# Designing a nanobody against a DUF86 domain-containing protein

A phenylalanine stood out on one helix of the target, a DUF86 domain-containing protein from Eubacteriales. Its flat, nonpolar ring lay next to a leucine, with charged residues close by in the chain.

The target sequence was: MPRIEDSERDINIISHILDYCRDIETTHAEFSRSKEKFFLTRTYQNAVGMCVLQIGELVKHLSPAFTKAHPSIDWRSAARARDIYAHHYGRMDFEIAWETATTVIDELTAFCEEYLS

The binder began as this nanobody: QVKLEESGGGLVQAGGSLRLSCAASERIFSDSSVAWFRQAPGAEREFVAVILWNGGKTYYADSVKGRFTISRDNAKVTVYLQMNNLKREDTAVYFCAVNRRGNQALGVKDMDYWGQGTQVTVSS

The predicted pose of the binder on its target:
């Protein structure tokens, strides 16, 4: 539940983060949540990567007050997760990219859903 | 431009081993990857294993993990596929392929150059 002191801007950012998390879940469903398909399929990687990039940008705009109040998420790591998917600047580490797309996103999704409920 | 020549295929009994070689006609750049694919009759070409040229990181299809090993020899510009504990379902034409455009995805359509293929037949 949003707190009375939470800014409308931060609440809206969390809502948009959740939308991208759900887009990642839809993408996983389309590819049967297959780790092998993920590293073999550019469209799978790109669909997830676009969402992760947007989530990272949104996290950077959360107020310091919000991130301090909600320490269960590592917001610094979430903001930097997009670097894993910066594929036109270097080689992707597929193991780390997959963990981000699954475990990290699942944790973030659970947080956003509880916060907005 | 890059010509790939596979060798080492043949007939082998189930449980046996083979080593495939893929010799490249010229230098492979450090941000390239070299992969093995296989195609059984009537099936689509499927991924087997890949080695990233820089750092030598490897990935395997689940069906071959623990049985197959991909490796390389920089000096000979050659990639190897050591296939152990071969099974009837490993029967296929094996192709090596090179992706010269960074290492985002390693599927069939991402490969720039293909070899001609070498037949592997596993008998009971």
């Amino acid at each position: 539940m949003p707190r009375i002191e939470d800014s409308e801007r931060d609440i809206n950012i969390i809502s948009h983060i959740l939308d991208y998390c759900r887009d990642i879940e839809t993408t996983h469903a389309e590819f049967s949540r297959s780790k092998e398909k993920f590293f073999l399929t550019r469209t799978y990687q790109n669909a997830v990567g676009m969402c992760v990039l947007q989530i990272g940008e949104l996290v950077k705009h959360l107020s310091p007050a919000f991130t301090k109040a909600h320490p269960s998420i590592d917001w610094r790591s979430a903001a930097r997760a997009r670097d894993i998917y910066a594929h036109h600047y270097g080689r992707m580490d597929f193991e780390i990219a997959w963990e981000t797309a699954t475990t990290v996103i699942d944790e973030l999704t659970a947080f956003c859903e509880e916060y907005l409920s | 431009q890059v010509k790939l020549e596979e060798s080492g295929g043949g007939l082998v009994q189930a449980g046996g081993s083979l080593r495939l070689s893929c010799a490249a006609s010229e230098r492979i750049f450090s941000d390239s990857s070299v992969a093995w694919f296989r195609q059984a009759p009537g099936a689509e070409r499927e991924f087997v294993a890949v080695i990233l040229w820089n750092g030598g990181k490897t990935y395997y299809a689940d069906s071959v993990k623990g049985r197959f090993t991909i490796s390389r020899d920089n000096a000979k510009v050659t990639v190897y596929l050591q296939m152990n504990n071969l099974k009837r379902e490993d029967t296929a034409v094996y192709f090596c392929a090179v992706n010269r455009r960074g290492n985002q995805a390693l599927g069939v359509k991402d490969m720039d150059y293909w070899g001609q293929g070498t037949q592997v037949t596993v008998s009971s």

Every structure and outcome here came from computation, and none was measured. Numbering ran sequentially along each chain and followed no antibody scheme. Each candidate was built on the best design so far, the parent, and compared with it. Substituted residues always belonged to the binder, and the residues they touched to the target.

1. The first candidate carried Q104->M and A105->Q in CDR3. Neither old residue had assignable contacts, because the starting design could not be placed reliably on the target. The candidate scored about level with the parent, which stayed. Its placement was just as uncertain.

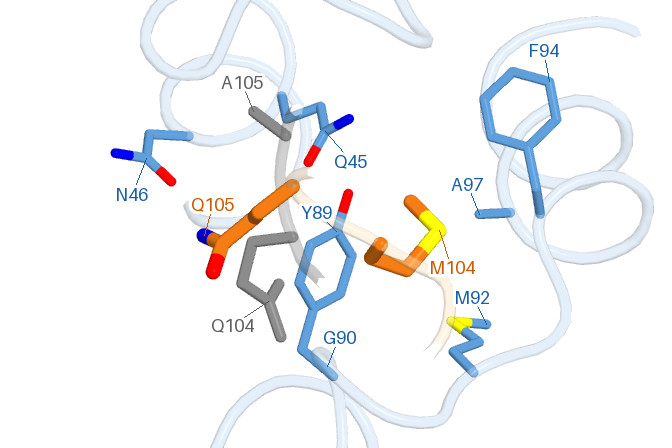
Q104->M and A105->Q, with old side chains in gray, new ones in orange and target residues, including Q45, M92 and F94, in blue. Each close-up shows one of several predicted models, with close polar atoms joined by dashes; a bond that most other predictions lack is treated as absent in the text.

2. Y59->E in CDR2 and D110->R in CDR3 altered the charge at two positions, again without known partners. The calculation disfavored the pair, and it was dropped. No dependable pose emerged to explain why.

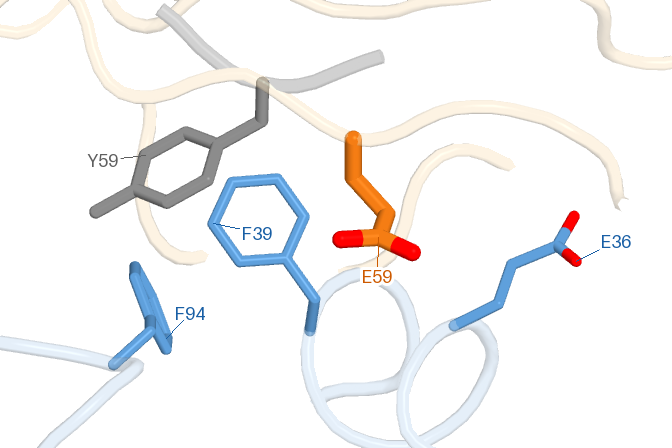
Y59->E beside target residues E36, F39 and F94.

3. Next, two CDR3 asparagines with no defined contacts were replaced through N99->Q and N103->S. This candidate scored above the parent and took its place. The binder now had a credible pose, in which S103 grazed target G90 and Q99 made no lasting contact. So little contact did not explain the gain.

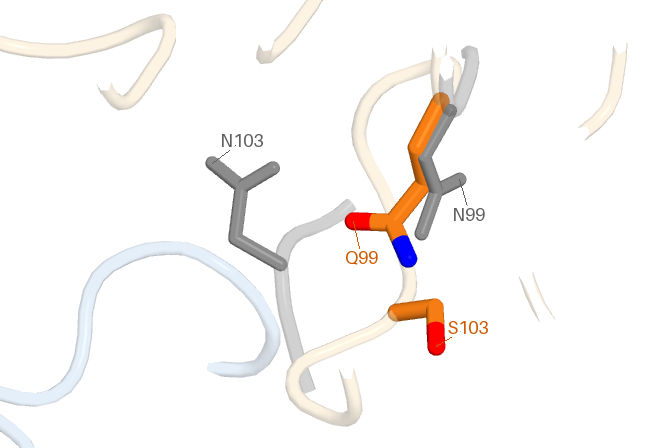
N103->S and N99->Q, with the old binder laid onto the new pose.

4. Y59->W enlarged a ring that rested on target F39 and F94, while G107->L replaced a CDR3 glycine whose backbone hydrogen-bonded to that of target L40. The result fell far below the parent, with no reliable pose, and was discarded. Either larger side chain could have crowded the interface, and leucine may have resisted a backbone shape open to glycine.

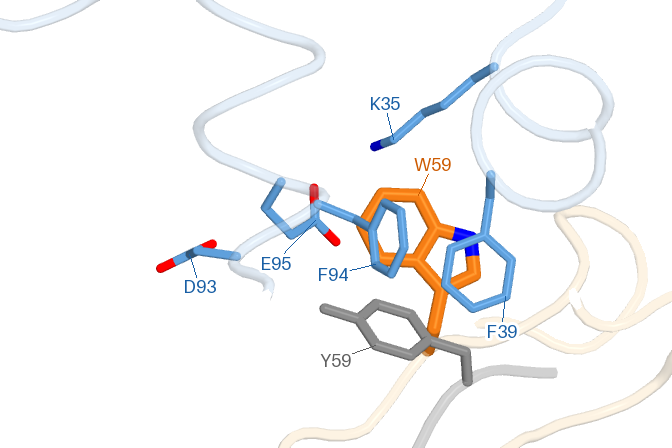
Y59->W among target residues K35, F39, D93, F94 and E95.

5. G102->W and Q104->Y brought two aromatic rings into CDR3, where G102 had brushed target Y89 and Q104 had lain against M92. The calculation strongly disfavored them, so the parent stood. The pose became uncertain, perhaps because the loop had too little room for one or both rings.

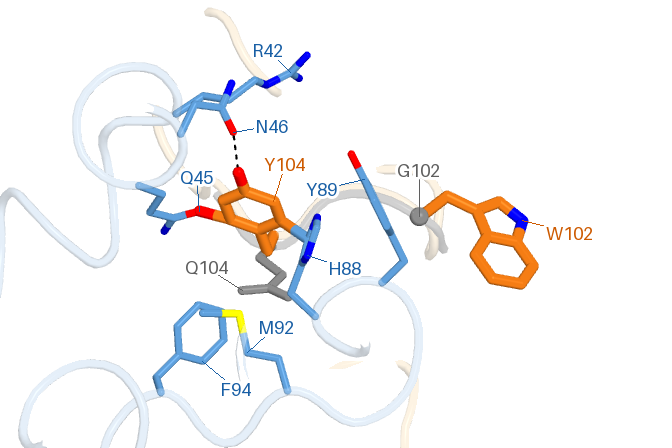
Q104->Y and G102->W near target residues including Q45, H88, Y89 and M92.

6. Three substitutions came together: S32->T in CDR1, the reversion S103->N, and D110->Y. S32 had no regular partner, S103 grazed target G90, and D110 formed a salt bridge with target R42. The trio was favored and became the parent. T32 stayed out of contact, N103 made a backbone hydrogen bond to target R91, and Y110 lay against R42. An aromatic ring can cover much of an arginine side chain, which may have repaid the lost salt bridge, though no substitution was isolated.

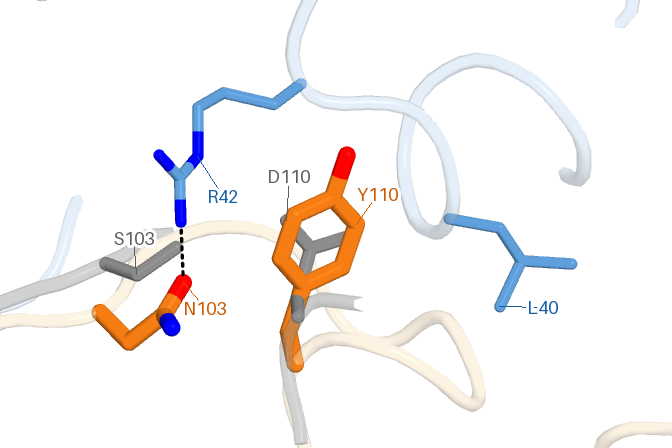
S103->N and D110->Y with target residues L40 and R42.

7. Y59->S removed a ring that touched target F39, F94 and E95 and hydrogen-bonded to the backbone of F94. Its companion, R101->N, changed a CDR3 residue without steady contacts. This candidate scored far below the parent and was set aside. It could no longer be placed with confidence, plausibly because serine was too small and polar to cover the two phenylalanines.

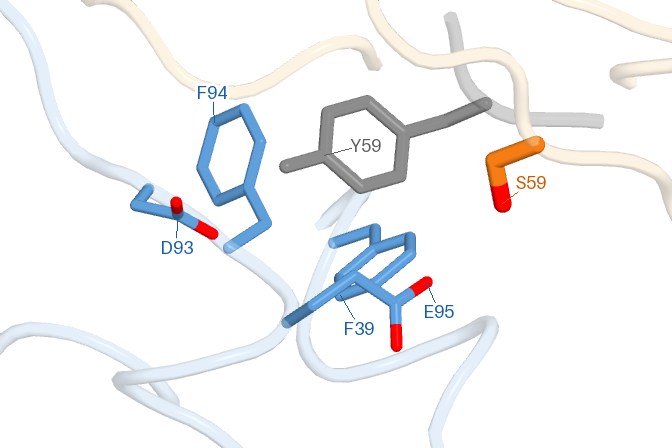
Y59->S beside target residues F39, D93, F94 and E95.

8. R101->T changed the same uninvolved arginine, this time with L106->D. In CDR3, L106 had leaned on target F94 and shared a backbone hydrogen bond with F39. The pair was heavily disfavored, and the parent remained. No trustworthy pose survived, and the cost of burying a carboxylate beside nonpolar rings was a likely cause.

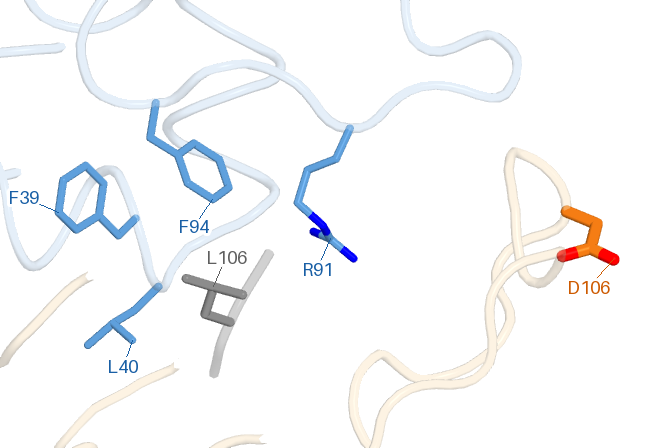
L106->D, laid onto the parent's pose, with target residues F39, L40, R91 and F94.

9. W53->Q in CDR2 joined Q104->Y and L106->K. W53 had rested on target R91, Q104 had touched H87 and hydrogen-bonded with G90 and R91, and L106 had engaged F39 and F94. The candidate scored far below the parent and went no further. Its placement was unresolved. A charge at 106 and tyrosine at 104 had each appeared in an earlier loss, so both were suspects, as was the missing tryptophan.

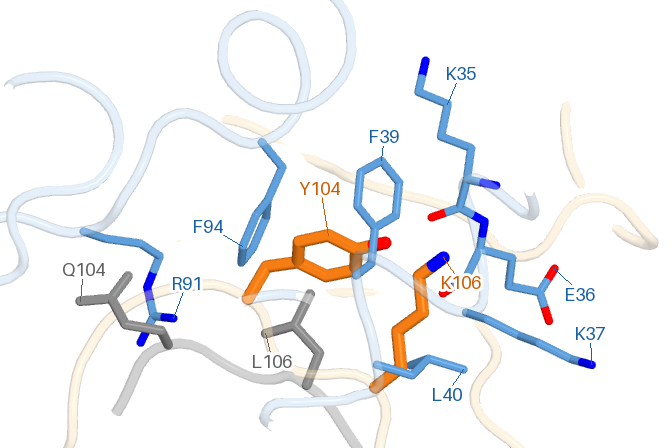
Q104->Y and L106->K, laid onto the parent's pose, with target residues including F39, L40, R91 and F94.

10. S33->L in CDR1 and N54->S in CDR2 both bordered target R91, which S33 skimmed and N54 pressed against. The calculation was essentially indifferent, and the parent was kept. L33 now packed against R91, but S54 did not, and binder W53 lost its contact there too. The gains and losses may simply have cancelled.

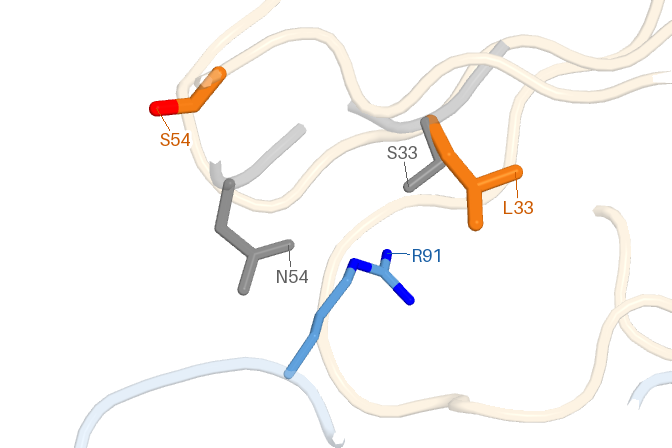
S33->L and N54->S around target residue R91.

11. This candidate combined S33->G, Y59->N and Y110->F. On the target, S33 had skimmed R91, Y59 had covered F39, F94 and E95, and Y110 had lain on R42. The combination was disfavored by a wide margin and abandoned. With no firm pose to inspect, the likeliest reading was that a small polar residue at 59 again failed to replace the ring.

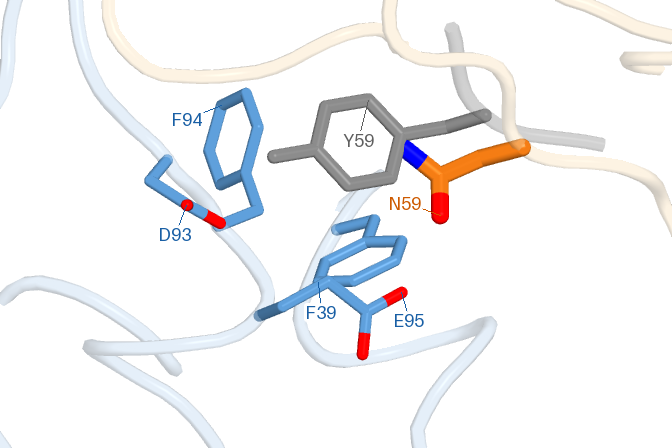
Y59->N with target residues F39, D93, F94 and E95.

12. S33->G returned, now with L106->W. The serine had only light contact with target R91, while the leucine touched F94 and bonded to the backbone of F39. The candidate scored above the parent, and both substitutions were carried forward. G33 had no steady partner. W106 kept the backbone bond and packed against F39, as binder V50 now did, although binder W53 left R91 and Y59 lost its hydrogen bond to F94. Fuller burial of F39 probably helped, and S33->G now looked an unlikely cause of the previous loss.

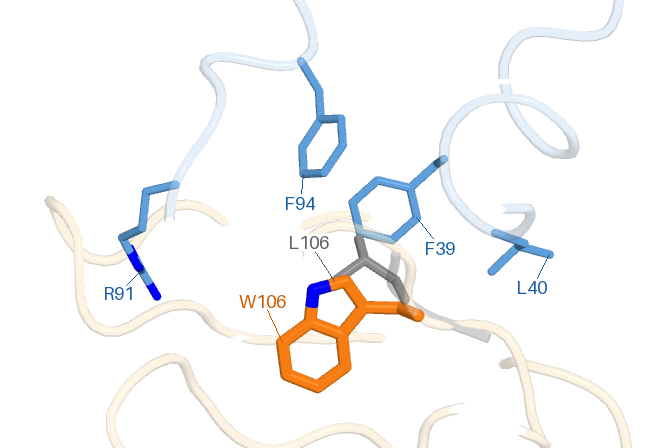
L106->W among target residues F39, L40, R91 and F94.

13. Y59->F took the hydroxyl off the ring lying on target F39 and F94, and R101->E reversed a charge that had no steady partner. The calculation favored this candidate, making it the parent. F59 reached target K35 and E36 as well as both phenylalanines, and E101 brushed R91. Binder N103 gained hydrogen bonds to target R42 and R91. The hydroxyl, already without its bond to F94, may have hindered packing, or the acid may have suited the nearby arginines.

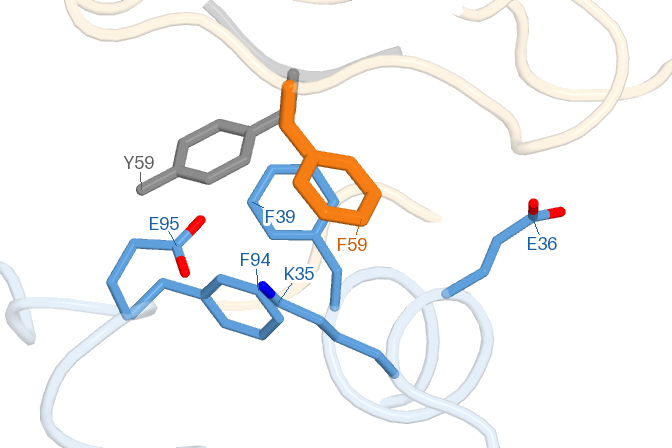
Y59->F beside target residues K35, E36, F39, F94 and E95.

14. L52->F in CDR2 and K109->E in CDR3 replaced two residues that made no consistent contact. Scoring above the parent, the candidate succeeded it. F52 settled against target R91, E109 remained out of contact, and binder Q104 gained a backbone hydrogen bond to target Q45. Another ring against an arginine was a plausible explanation, although the change in charge could have contributed.

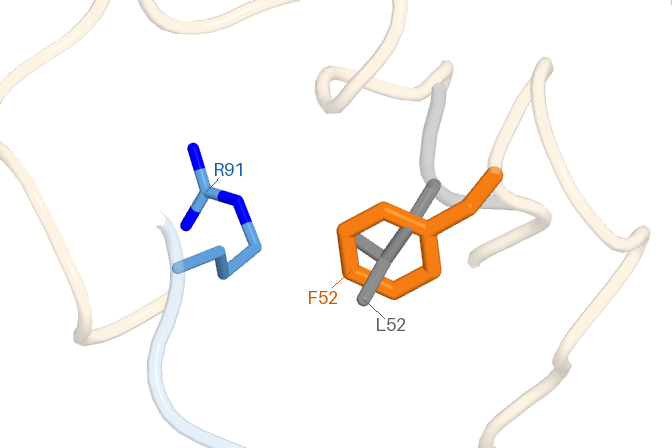
L52->F next to target residue R91.

15. F59->Y restored the hydroxyl to a ring touching target K35, E36, F39 and F94, while A105->G removed a methyl group seated on T41 and R42. The pair was strongly disfavored and was not kept. Y59 retained only F39, and G105 made only glancing contacts with F39 through R42 and with Q45. Binder W106 did gain a backbone bond to target L40. Looser packing at both substituted positions probably outweighed it, but their shares could not be separated.

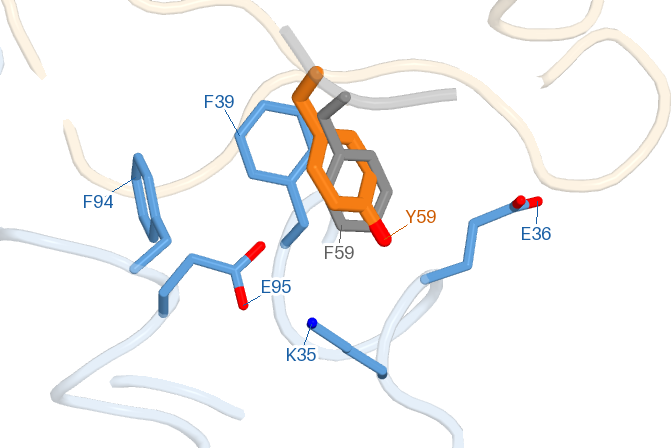
F59->Y with target residues K35, E36, F39, F94 and E95.

16. R100->L changed a CDR3 residue that just reached target R91, and A105->E changed the alanine against T41 and R42. This candidate scored far below the parent, which was retained. No convincing pose remained. Glutamate might have been expected to attract R42, but perhaps it could not fit where alanine had.

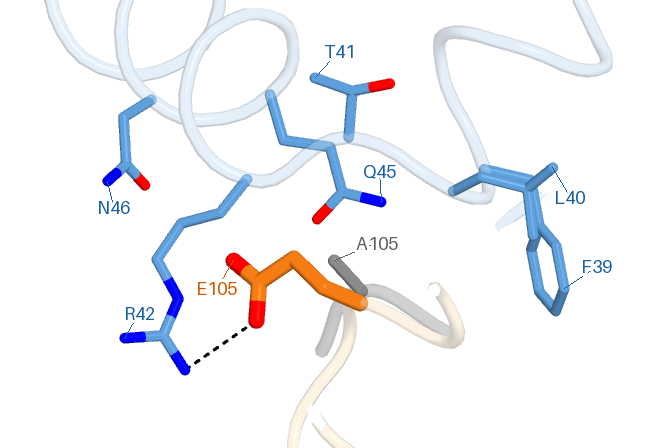
A105->E near target residues including L40, T41, R42 and Q45.

The best design overall was candidate 14: QVKLEESGGGLVQAGGSLRLSCAASERIFSDTGVAWFRQAPGAEREFVAVIFWNGGKTFYADSVKGRFTISRDNAKVTVYLQMNNLKREDTAVYFCAVQREGNQAWGVEYMDYWGQGTQVTVSS

It carried S32->T, S33->G, L52->F, Y59->F, N99->Q, R101->E, L106->W, K109->E and D110->Y. It scored far above the start, and its interface was predicted with confidence.

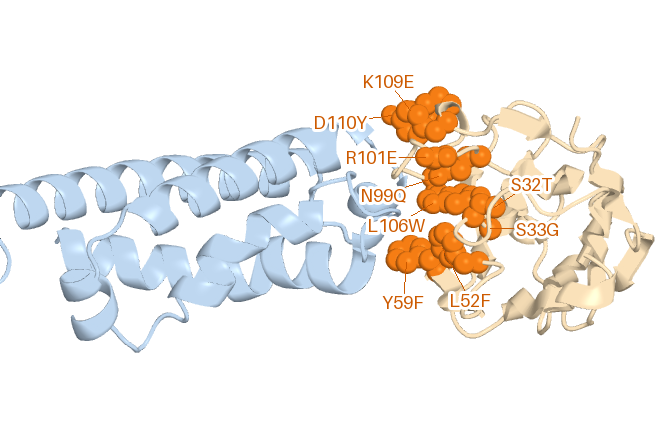
The whole final complex, with the target in pale blue, the binder in pale orange and side chains that differ from the start as orange spheres.

What, then, did this target want? The predictions favored nonpolar cover for target F39, supplied by binder F47, V50, F59 and W106, with F59 also reaching target F94. Binder W106 and G107 added backbone hydrogen bonds to target F39 and L40. The favored designs also set aromatic rings against the target's arginines, F52 on R91 and Y110 on R42. A small alanine at binder 105 fitted against target T41 and R42. Polar contacts completed the modelled interface: binder N103 bonded to target R91, Q104 bonded to Q45 and M92, and K57 formed a salt bridge with D93.

The predictions disfavored candidates with small polar residues or tryptophan at binder 59, a charge at 106, glycine or glutamate at 105, tyrosine at 104, or bulk in place of the glycines at 102 and 107. Because substitutions always came in groups, each of these preferences remained an inference.